Nanobody substitutions against a DUF488 domain-containing protein

How does a binder grip a surface that water already solvates well? The site on this DUF488 domain-containing protein from Actinomycetes combines an acid-rich loop with helices bearing charged, polar and aromatic side chains. Any polar group that a binder buries gives up water and generally needs a partner in return.

The target sequence is: MTQKHQVQVRRAYDDPAQNDGTRILVDRIWPRGVSKDKAELDDWLKELAPSSDLRKWYSHDPDKFEEFSRRYRDELKDDDHAEAFKQLKEYAKKGKLTLITASKRDDISDATVLKHVLDGKNSN

The starting nanobody (VHH) is: QVQLQESGGGLVQPGGSLRLSCAASGFISGYLTSSWVRQAPGEGREWVSSITRRLGFTYYDDSVKGRFTIARDNVKNTLYLLMDSLKSDDTAVYYCTTEEGSGFGSVDGDVWGQGTQVTVSS

Co-folded model of the target and the binder:
């Protein structure tokens, strides 16, 4: 059985939209200045976040995004991330999924890598 | 903030049924999931089931899938675990928990009730 997942990325600082579906925060740390009441999250999968070593190496450098994506995809298979990633896939099966991140450049964030993996892309 | 109180445990024969309740009081903002976790004597904690607060998605450990049902009554602010086809292996203290992060597969809740004993014996 194959289903097309509807997965999008939105910033934690954007107002929740009525059609966001399931809203999952994927940052390790709660976004500064975001009210827990107003965020309308369904879950916070902080164990999905990249390892500290990978995050520090990446430093949100756009030139490193391709290699970051490759290393992060490998991390999703390790013991620290695998269960949280399995749970994220279960959310995607249940309907539209919105990945929430505080990252300023959400287009080069770990949330975008997660979206691409869920979309079935082999890279980035 | 939030306080949890379980009830509904008891002694039941194999194949029997029980309904556990977990009454929540206080403010639940920021707690995204509620879960049942059980612990048998001399054993580690075992995650049983979770429900998400906003959309009500349910998840079950494989050992209870098809036999247990987690549910929420928004009028009573009460979480339930409906247990059917009980086996001796289900004997444990059952705790309800709630947490800011994921309760899915987790035995580490942020807030815990006192627990209610379920005993399944012939």
């Amino acid at each position: 059985m194959t289903q097309k997942h509807q997965v999008q990325v939105r910033r934690a600082y954007d107002d929740p939209a009525q059609n966001d579906g399931t809203r999952i925060l994927v940052d390790r740390i709660w976004p500064r200045g975001v009210s827990k009441d107003k965020a309308e999250l369904d879950d916070w999968l902080k164990e999905l976040a990249p390892s500290s070593d990978l995050r520090k190496w990446y430093s949100h450098d756009p030139d490193k995004f391709e290699e970051f994506s490759r290393r992060y995809r490998d991390e999703l298979k390790d013991d620290d991330h695998a269960e949280a990633f399995k749970q994220l896939k279960e959310y995607a099966k249940k309907g539209k999924l919105t990945l929430i991140t505080a990252s300023k450049r959400d287009d080069i964030s770990d949330a975008t890598v997660l979206k691409h993996v869920l979309d079935g892309k082999n890279s980035n | 903030q939030v306080q949890l109180q379980e009830s509904g445990g008891g002694l039941v024969q194999p194949g029997g049924s029980l309904r556990l309740s977990c009454a929540a009081s206080g403010f639940i903002s920021g707690y995204l999931t509620s879960s049942w976790v059980r612990q048998a004597p001399g054993e580690g904690r075992e995650w049983v089931s979770s429900i998400t607060r906003r959309l009500g998605f349910t998840y079950y450990d494989d050992s209870v899938k098809g036999r247990f049902t987690i549910a929420r009554d928004n009028v009573k602010n009460t979480l339930y675990l409906l247990m059917d086809s009980l086996k001796s292996d289900d004997t444990a203290v059952y705790y309800c928990t709630t947490e800011e992060g994921s309760g899915f597969g987790s035995v580490d809740g942020d807030v815990w009730g006192q627990g209610t004993q379920v005993t399944v014996s012939s």

All structures and binding outcomes here are computational estimates, and none has been measured. Residues are numbered sequentially along each chain, not by an antibody scheme. Each mutant is built on, and compared with, the best design so far.

1. S29F replaces the binder's Ser29, a CDR1 residue that hydrogen-bonds to target Asp37. The substitution is predicted to be severely damaging. No reliable bound structure emerges, but a phenyl ring cannot replace the hydroxyl's bond and probably sits poorly beside a carboxylate.

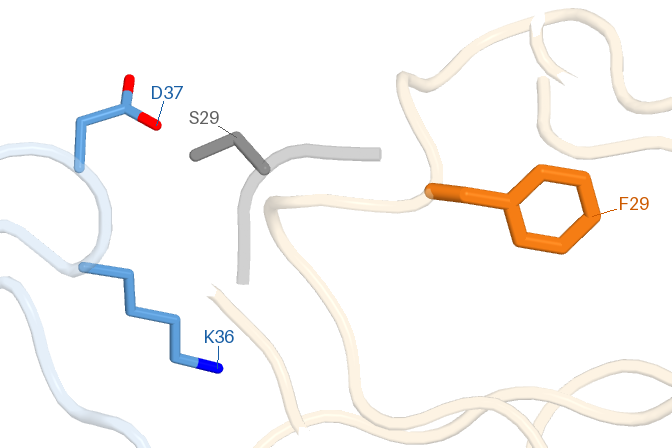
S29F is overlaid on the earlier pose near target Lys36 and Asp37, with the old side chain gray, the new one orange and target residues blue. Each close-up shows one of several predicted models, with close polar atoms joined by dashes; the text goes by what most predictions agree on, which may be fewer bonds.

2. F57G removes a CDR2 ring that rests against target Lys94, while E100R reverses a CDR3 charge paired with target Lys36. Together they are predicted to be damaging, and the binder's placement becomes uncertain. Lost packing and repulsion from the lysine are both plausible causes, which this mutant cannot separate.

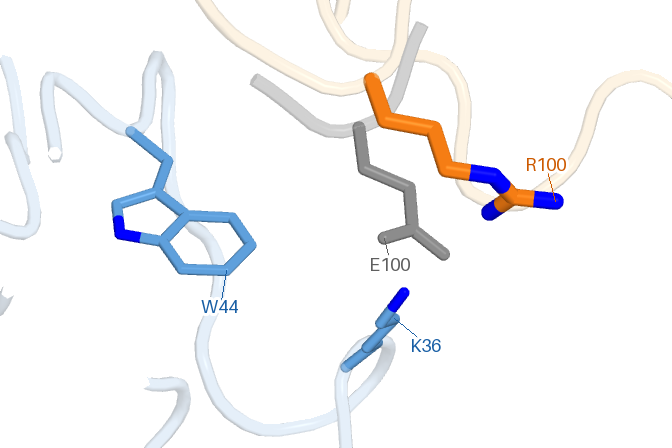
E100R is shown with target Lys36 and Trp44.

3. G30D and L32H both alter CDR1, where Gly30 grazes target Lys36 and Leu32 lies against target Leu41, Asp42, Asp43 and Trp44. The prediction is that the pair is highly damaging, with no dependable pose. Histidine may fit the leucine's niche poorly, or aspartate may disturb the loop and add unwelcome negative charge.

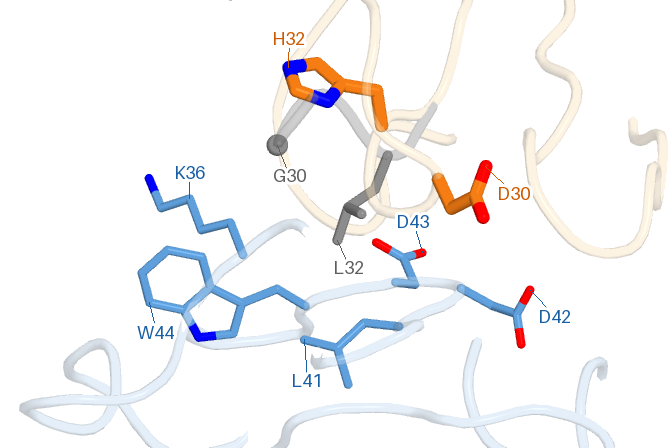
L32H and G30D are overlaid on the earlier pose beside target Lys36 and Leu41 through Trp44.

4. G105R changes a CDR3 glycine that has no consistent contact with the target. It is predicted to be advantageous and is carried forward. Arg105 forms a salt bridge with target Glu83, suggesting that a long cationic side chain can recruit an acid that was out of reach.

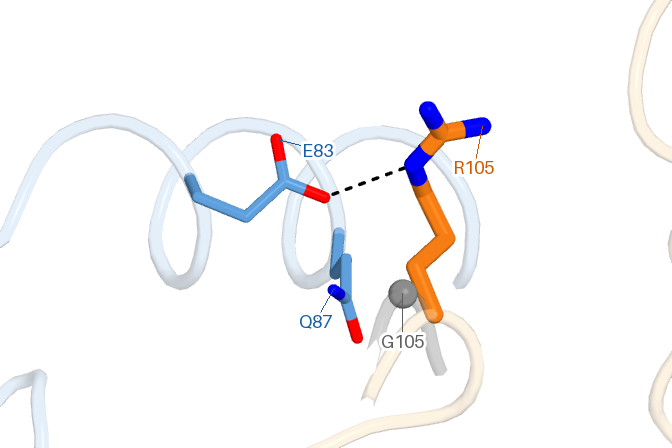
G105R is shown with target Glu83 and Gln87.

5. F104T replaces the neighboring Phe104, which packs against target Gln87, Glu90 and Tyr91 and has a backbone hydrogen bond to Gln87. The change is predicted to be damaging, so phenylalanine stays. Threonine touches and hydrogen-bonds to the glutamine alone, which in this background may not repay the lost ring contacts.

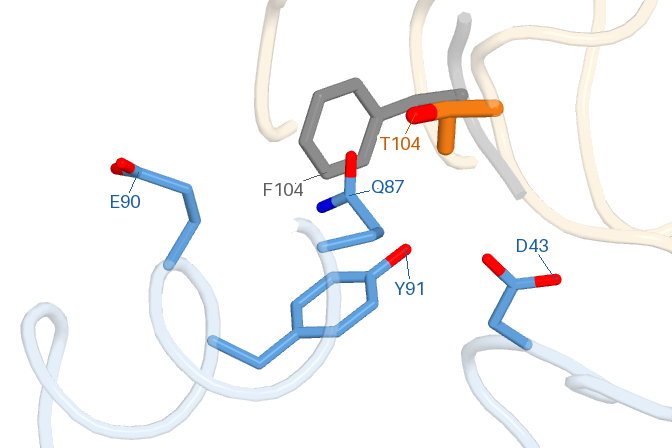
F104T appears with target Asp43, Gln87, Glu90 and Tyr91.

6. F104R exchanges the same ring, lying against target Gln87, Glu90 and Tyr91, for a cation. This is predicted to be very damaging. Without a trustworthy pose the cause is unclear, though a long charged side chain may be hard to accommodate beside the binder's own Arg105.

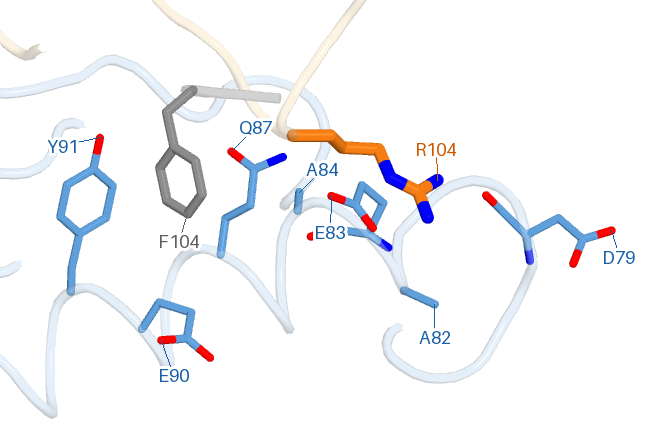
F104R is overlaid on the earlier pose among target residues including Glu83, Gln87, Glu90 and Tyr91.

7. T33I alters a CDR1 threonine that only brushes target Asp42, Asp43 and Tyr91. Predicted to be advantageous, it joins G105R in the best design so far. Ile33 packs against target Asp43, and its larger hydrocarbon side chain probably fills space that threonine leaves open.

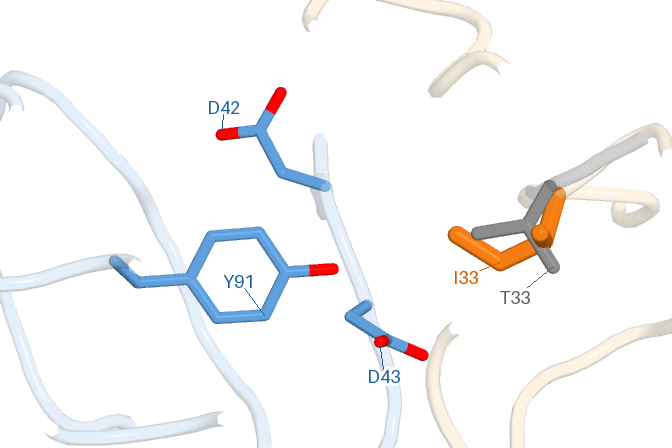
T33I is shown with target Asp42, Asp43 and Tyr91.

8. I33R puts a positive charge in place of the isoleucine touching target Asp43. The substitution is predicted to be damaging, and Ile33 is retained. Arg33 does form a salt bridge with that aspartate, and binder Arg105 gains packing against target Glu83. However, binder Phe57 loses contact with target Tyr91, and binder Gly103 loses its backbone hydrogen bond to target Asp43. The new ion pair seems to cost more nearby than it returns.

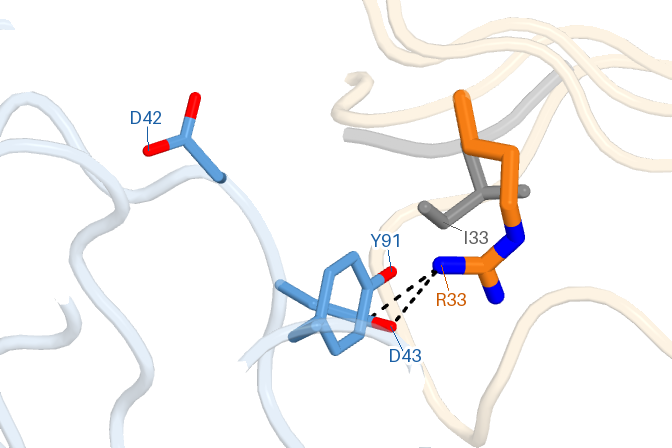
I33R appears beside target Asp42, Asp43 and Tyr91.

9. R54Y replaces Arg54 of CDR2, which hydrogen-bonds to the backbone of target Gly21 and Glu40, packs against Glu40 and Asp42, and forms a salt bridge with Asp42. Tyrosine is predicted to be severely damaging and yields no reliable pose. A single neutral hydroxyl presumably cannot stand in for a guanidinium group, which offers both charge and several hydrogen-bond donors.

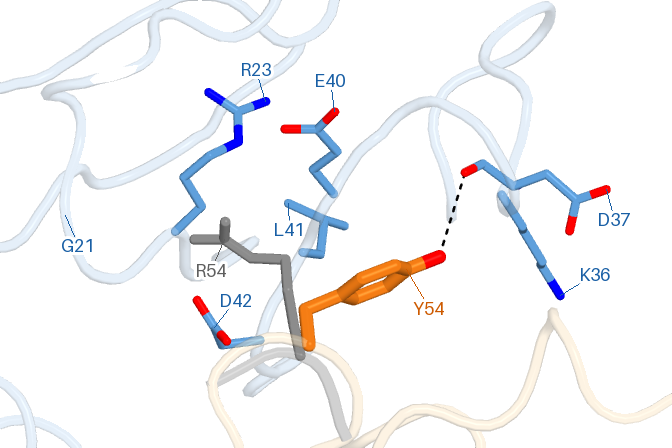
R54Y is shown among target residues including Gly21, Glu40 and Asp42.

10. F57D and F104S remove two binder rings: Phe57 now touches target Thr22, Tyr91 and Lys94, while Phe104 meets target Gln87, Glu90 and Tyr91. The combination is predicted to be damaging. Asp57 keeps only the lysine contact, while Ser104 touches the glutamine and makes a backbone hydrogen bond to target Asp43. Binder Arg105 also loses a salt bridge that it makes with target Glu90 in the best design so far. Reduced packing may contribute, but neither substitution can be blamed alone.

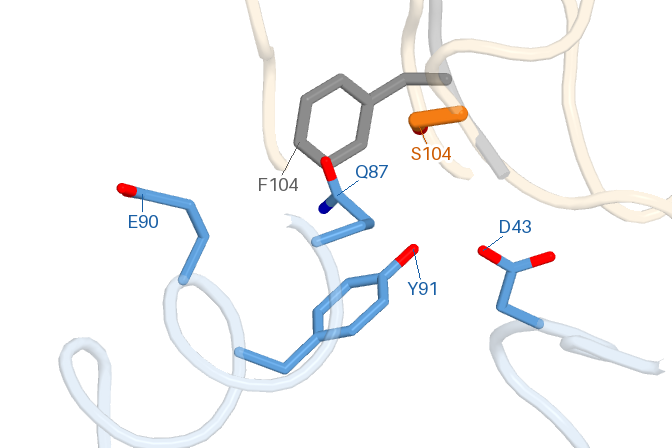
F104S is shown with target Asp43, Gln87, Glu90 and Tyr91.

11. R54F places a nonpolar ring where the CDR2 arginine engages target Gly21, Glu40 and Asp42. The predicted effect is strongly damaging, and the binder cannot be placed with confidence. As with tyrosine, bulk seems a poor exchange for arginine's charge and hydrogen bonds.

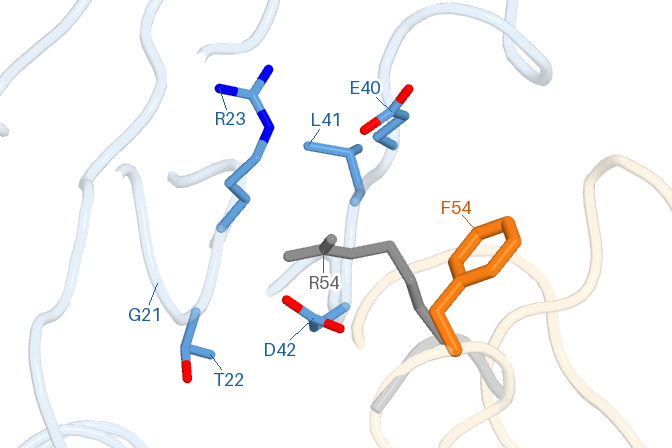
R54F is overlaid on the earlier pose near target Gly21, Glu40 and Asp42.

12. T52V swaps a hydroxyl for a methyl group on a CDR2 threonine that rests against target Tyr91. It is predicted to be highly damaging. The binder adopts a different pose, with Val52 against target Asp42. Since the two side chains are similar in shape, the hydroxyl may help organize CDR2, although the contacts do not establish this.

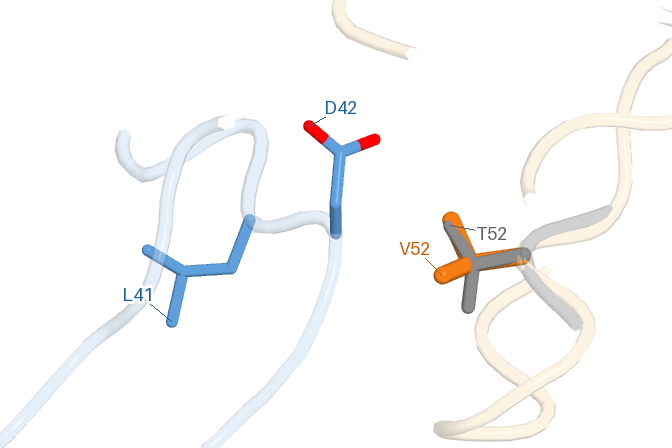
T52V is shown near target Leu41 and Asp42, with the old binder overlaid on the new pose.

13. S29M substitutes a flexible thioether side chain for the CDR1 serine bonded to target Asp37. Methionine is predicted to be very damaging, with no convincing bound arrangement. Like phenylalanine, it is larger than serine and lacks a hydroxyl, so size, hydrogen bonding or both may matter.

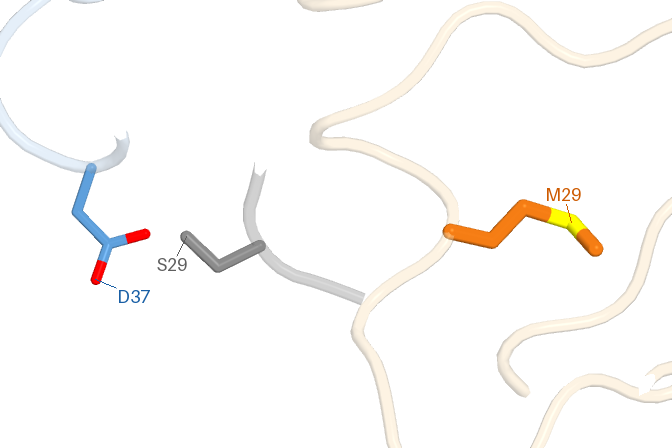
S29M is overlaid on the earlier pose beside target Asp37.

14. G101A adds a methyl group to a CDR3 glycine in faint contact with target Asp43 and Trp44. The addition is predicted to be damaging. Ala101 packs against target Trp44 and Lys46, but binder Gly103 loses its backbone hydrogen bond to target Asp43. Glycine may permit a loop shape worth more than the extra packing.

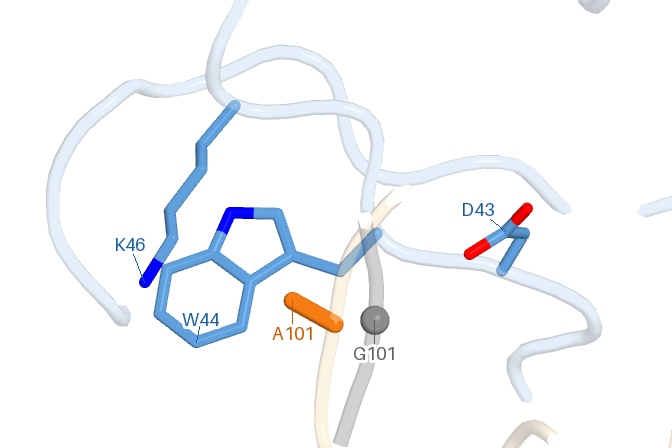
G101A appears with target Asp43, Trp44 and Lys46.

15. F104T, now in the design carrying Ile33, replaces the CDR3 ring that lies against target Gln87, Glu90 and Tyr91. Here it is predicted to be advantageous and is kept. Thr104 packs against the glutamine and hydrogen-bonds to it through both backbone and side chain. Binder Ser102 gains a backbone hydrogen bond to target Asp43, while binder Arg105 loses its salt bridge with target Glu83. Only T33I distinguishes this mutant from mutant 5, so Ile33 may influence how CDR3 settles around the threonine.

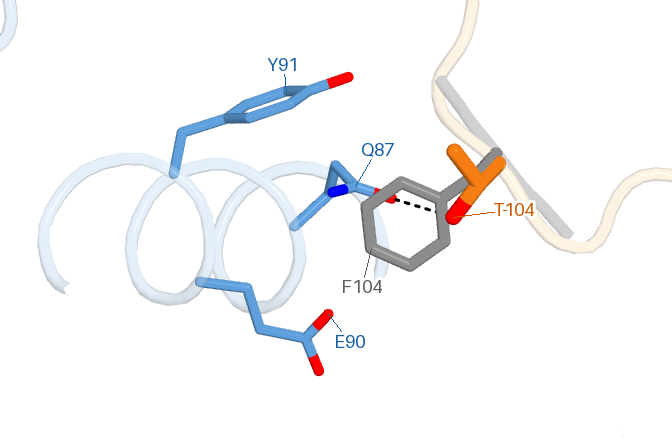
F104T is shown with target Gln87, Glu90 and Tyr91.

16. F27R changes a CDR1 ring that just skims target Asp37, and E99S changes a CDR3 glutamate with no persistent target contact. The pair is predicted to be advantageous, and both are kept. Neither new residue contacts the target consistently, and binder Thr52 loses its packing against target Tyr91, so the contacts do not explain the gain. A more positive binder may suit this acidic site, but neither substitution can be credited separately.

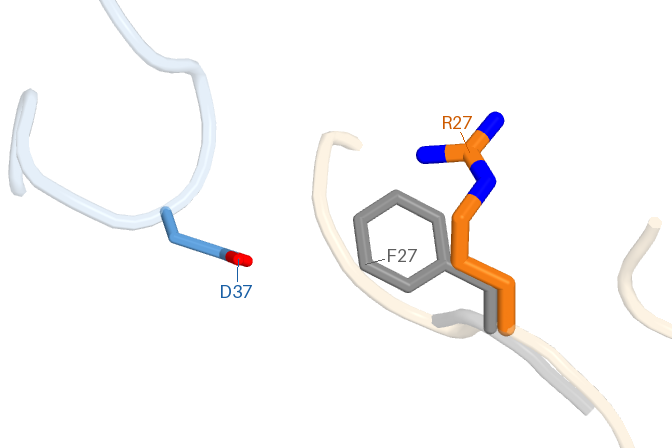
F27R is shown with target Asp37.

The best design overall carries F27R, T33I, E99S, F104T and G105R. This set is predicted to be strongly advantageous relative to the start, and its interface is modelled with confidence.

Its sequence is: QVQLQESGGGLVQPGGSLRLSCAASGRISGYLISSWVRQAPGEGREWVSSITRRLGFTYYDDSVKGRFTIARDNVKNTLYLLMDSLKSDDTAVYYCTTSEGSGTRSVDGDVWGQGTQVTVSS

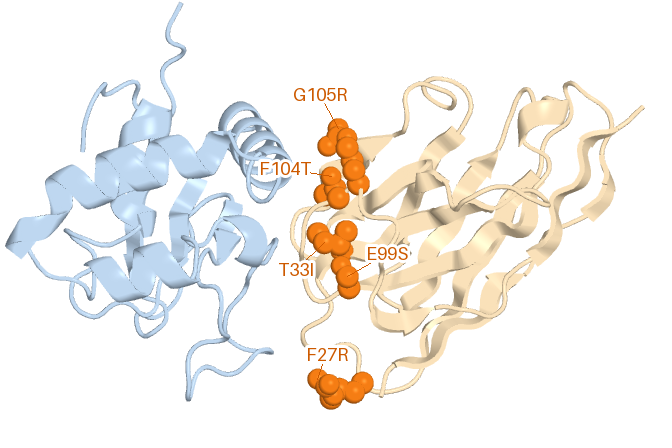
The whole final complex shows the target in pale blue and the binder in pale orange, with side chains that differ from the start as orange spheres.

The predictions favor a binder that meets the target's acidic loop with well-placed donors and compact packing. Binder Arg54 pairs with target Asp42 and bonds to nearby backbone, while the small hydroxyl side chain of binder Ser29 serves target Asp37. Aliphatic Leu32 and Ile33 of the binder pack around target Asp43. In CDR2, threonine is preferred to valine at 52, and aromatic Phe57 and Tyr59 lie against target Lys94. In CDR3, Glu100 pairs with target Lys36, Gly101 through Gly103 form a stretch whose backbone bonds to target Asp43 and Trp44, and Arg105 reaches target Glu90. Threonine at 104, bonded to target Gln87, is favored over phenylalanine only once Ile33 is present. Support for binder Leu32, Phe57 and Glu100 comes from contacts and paired substitutions, and Tyr59 is never varied.

The predictions disfavor large nonpolar residues at binder position 29, aromatics at 54 and even an added methyl group at 101. Extra positive charge appears useful, but its position matters: arginine is favored at 105 and disfavored at 33 and 104.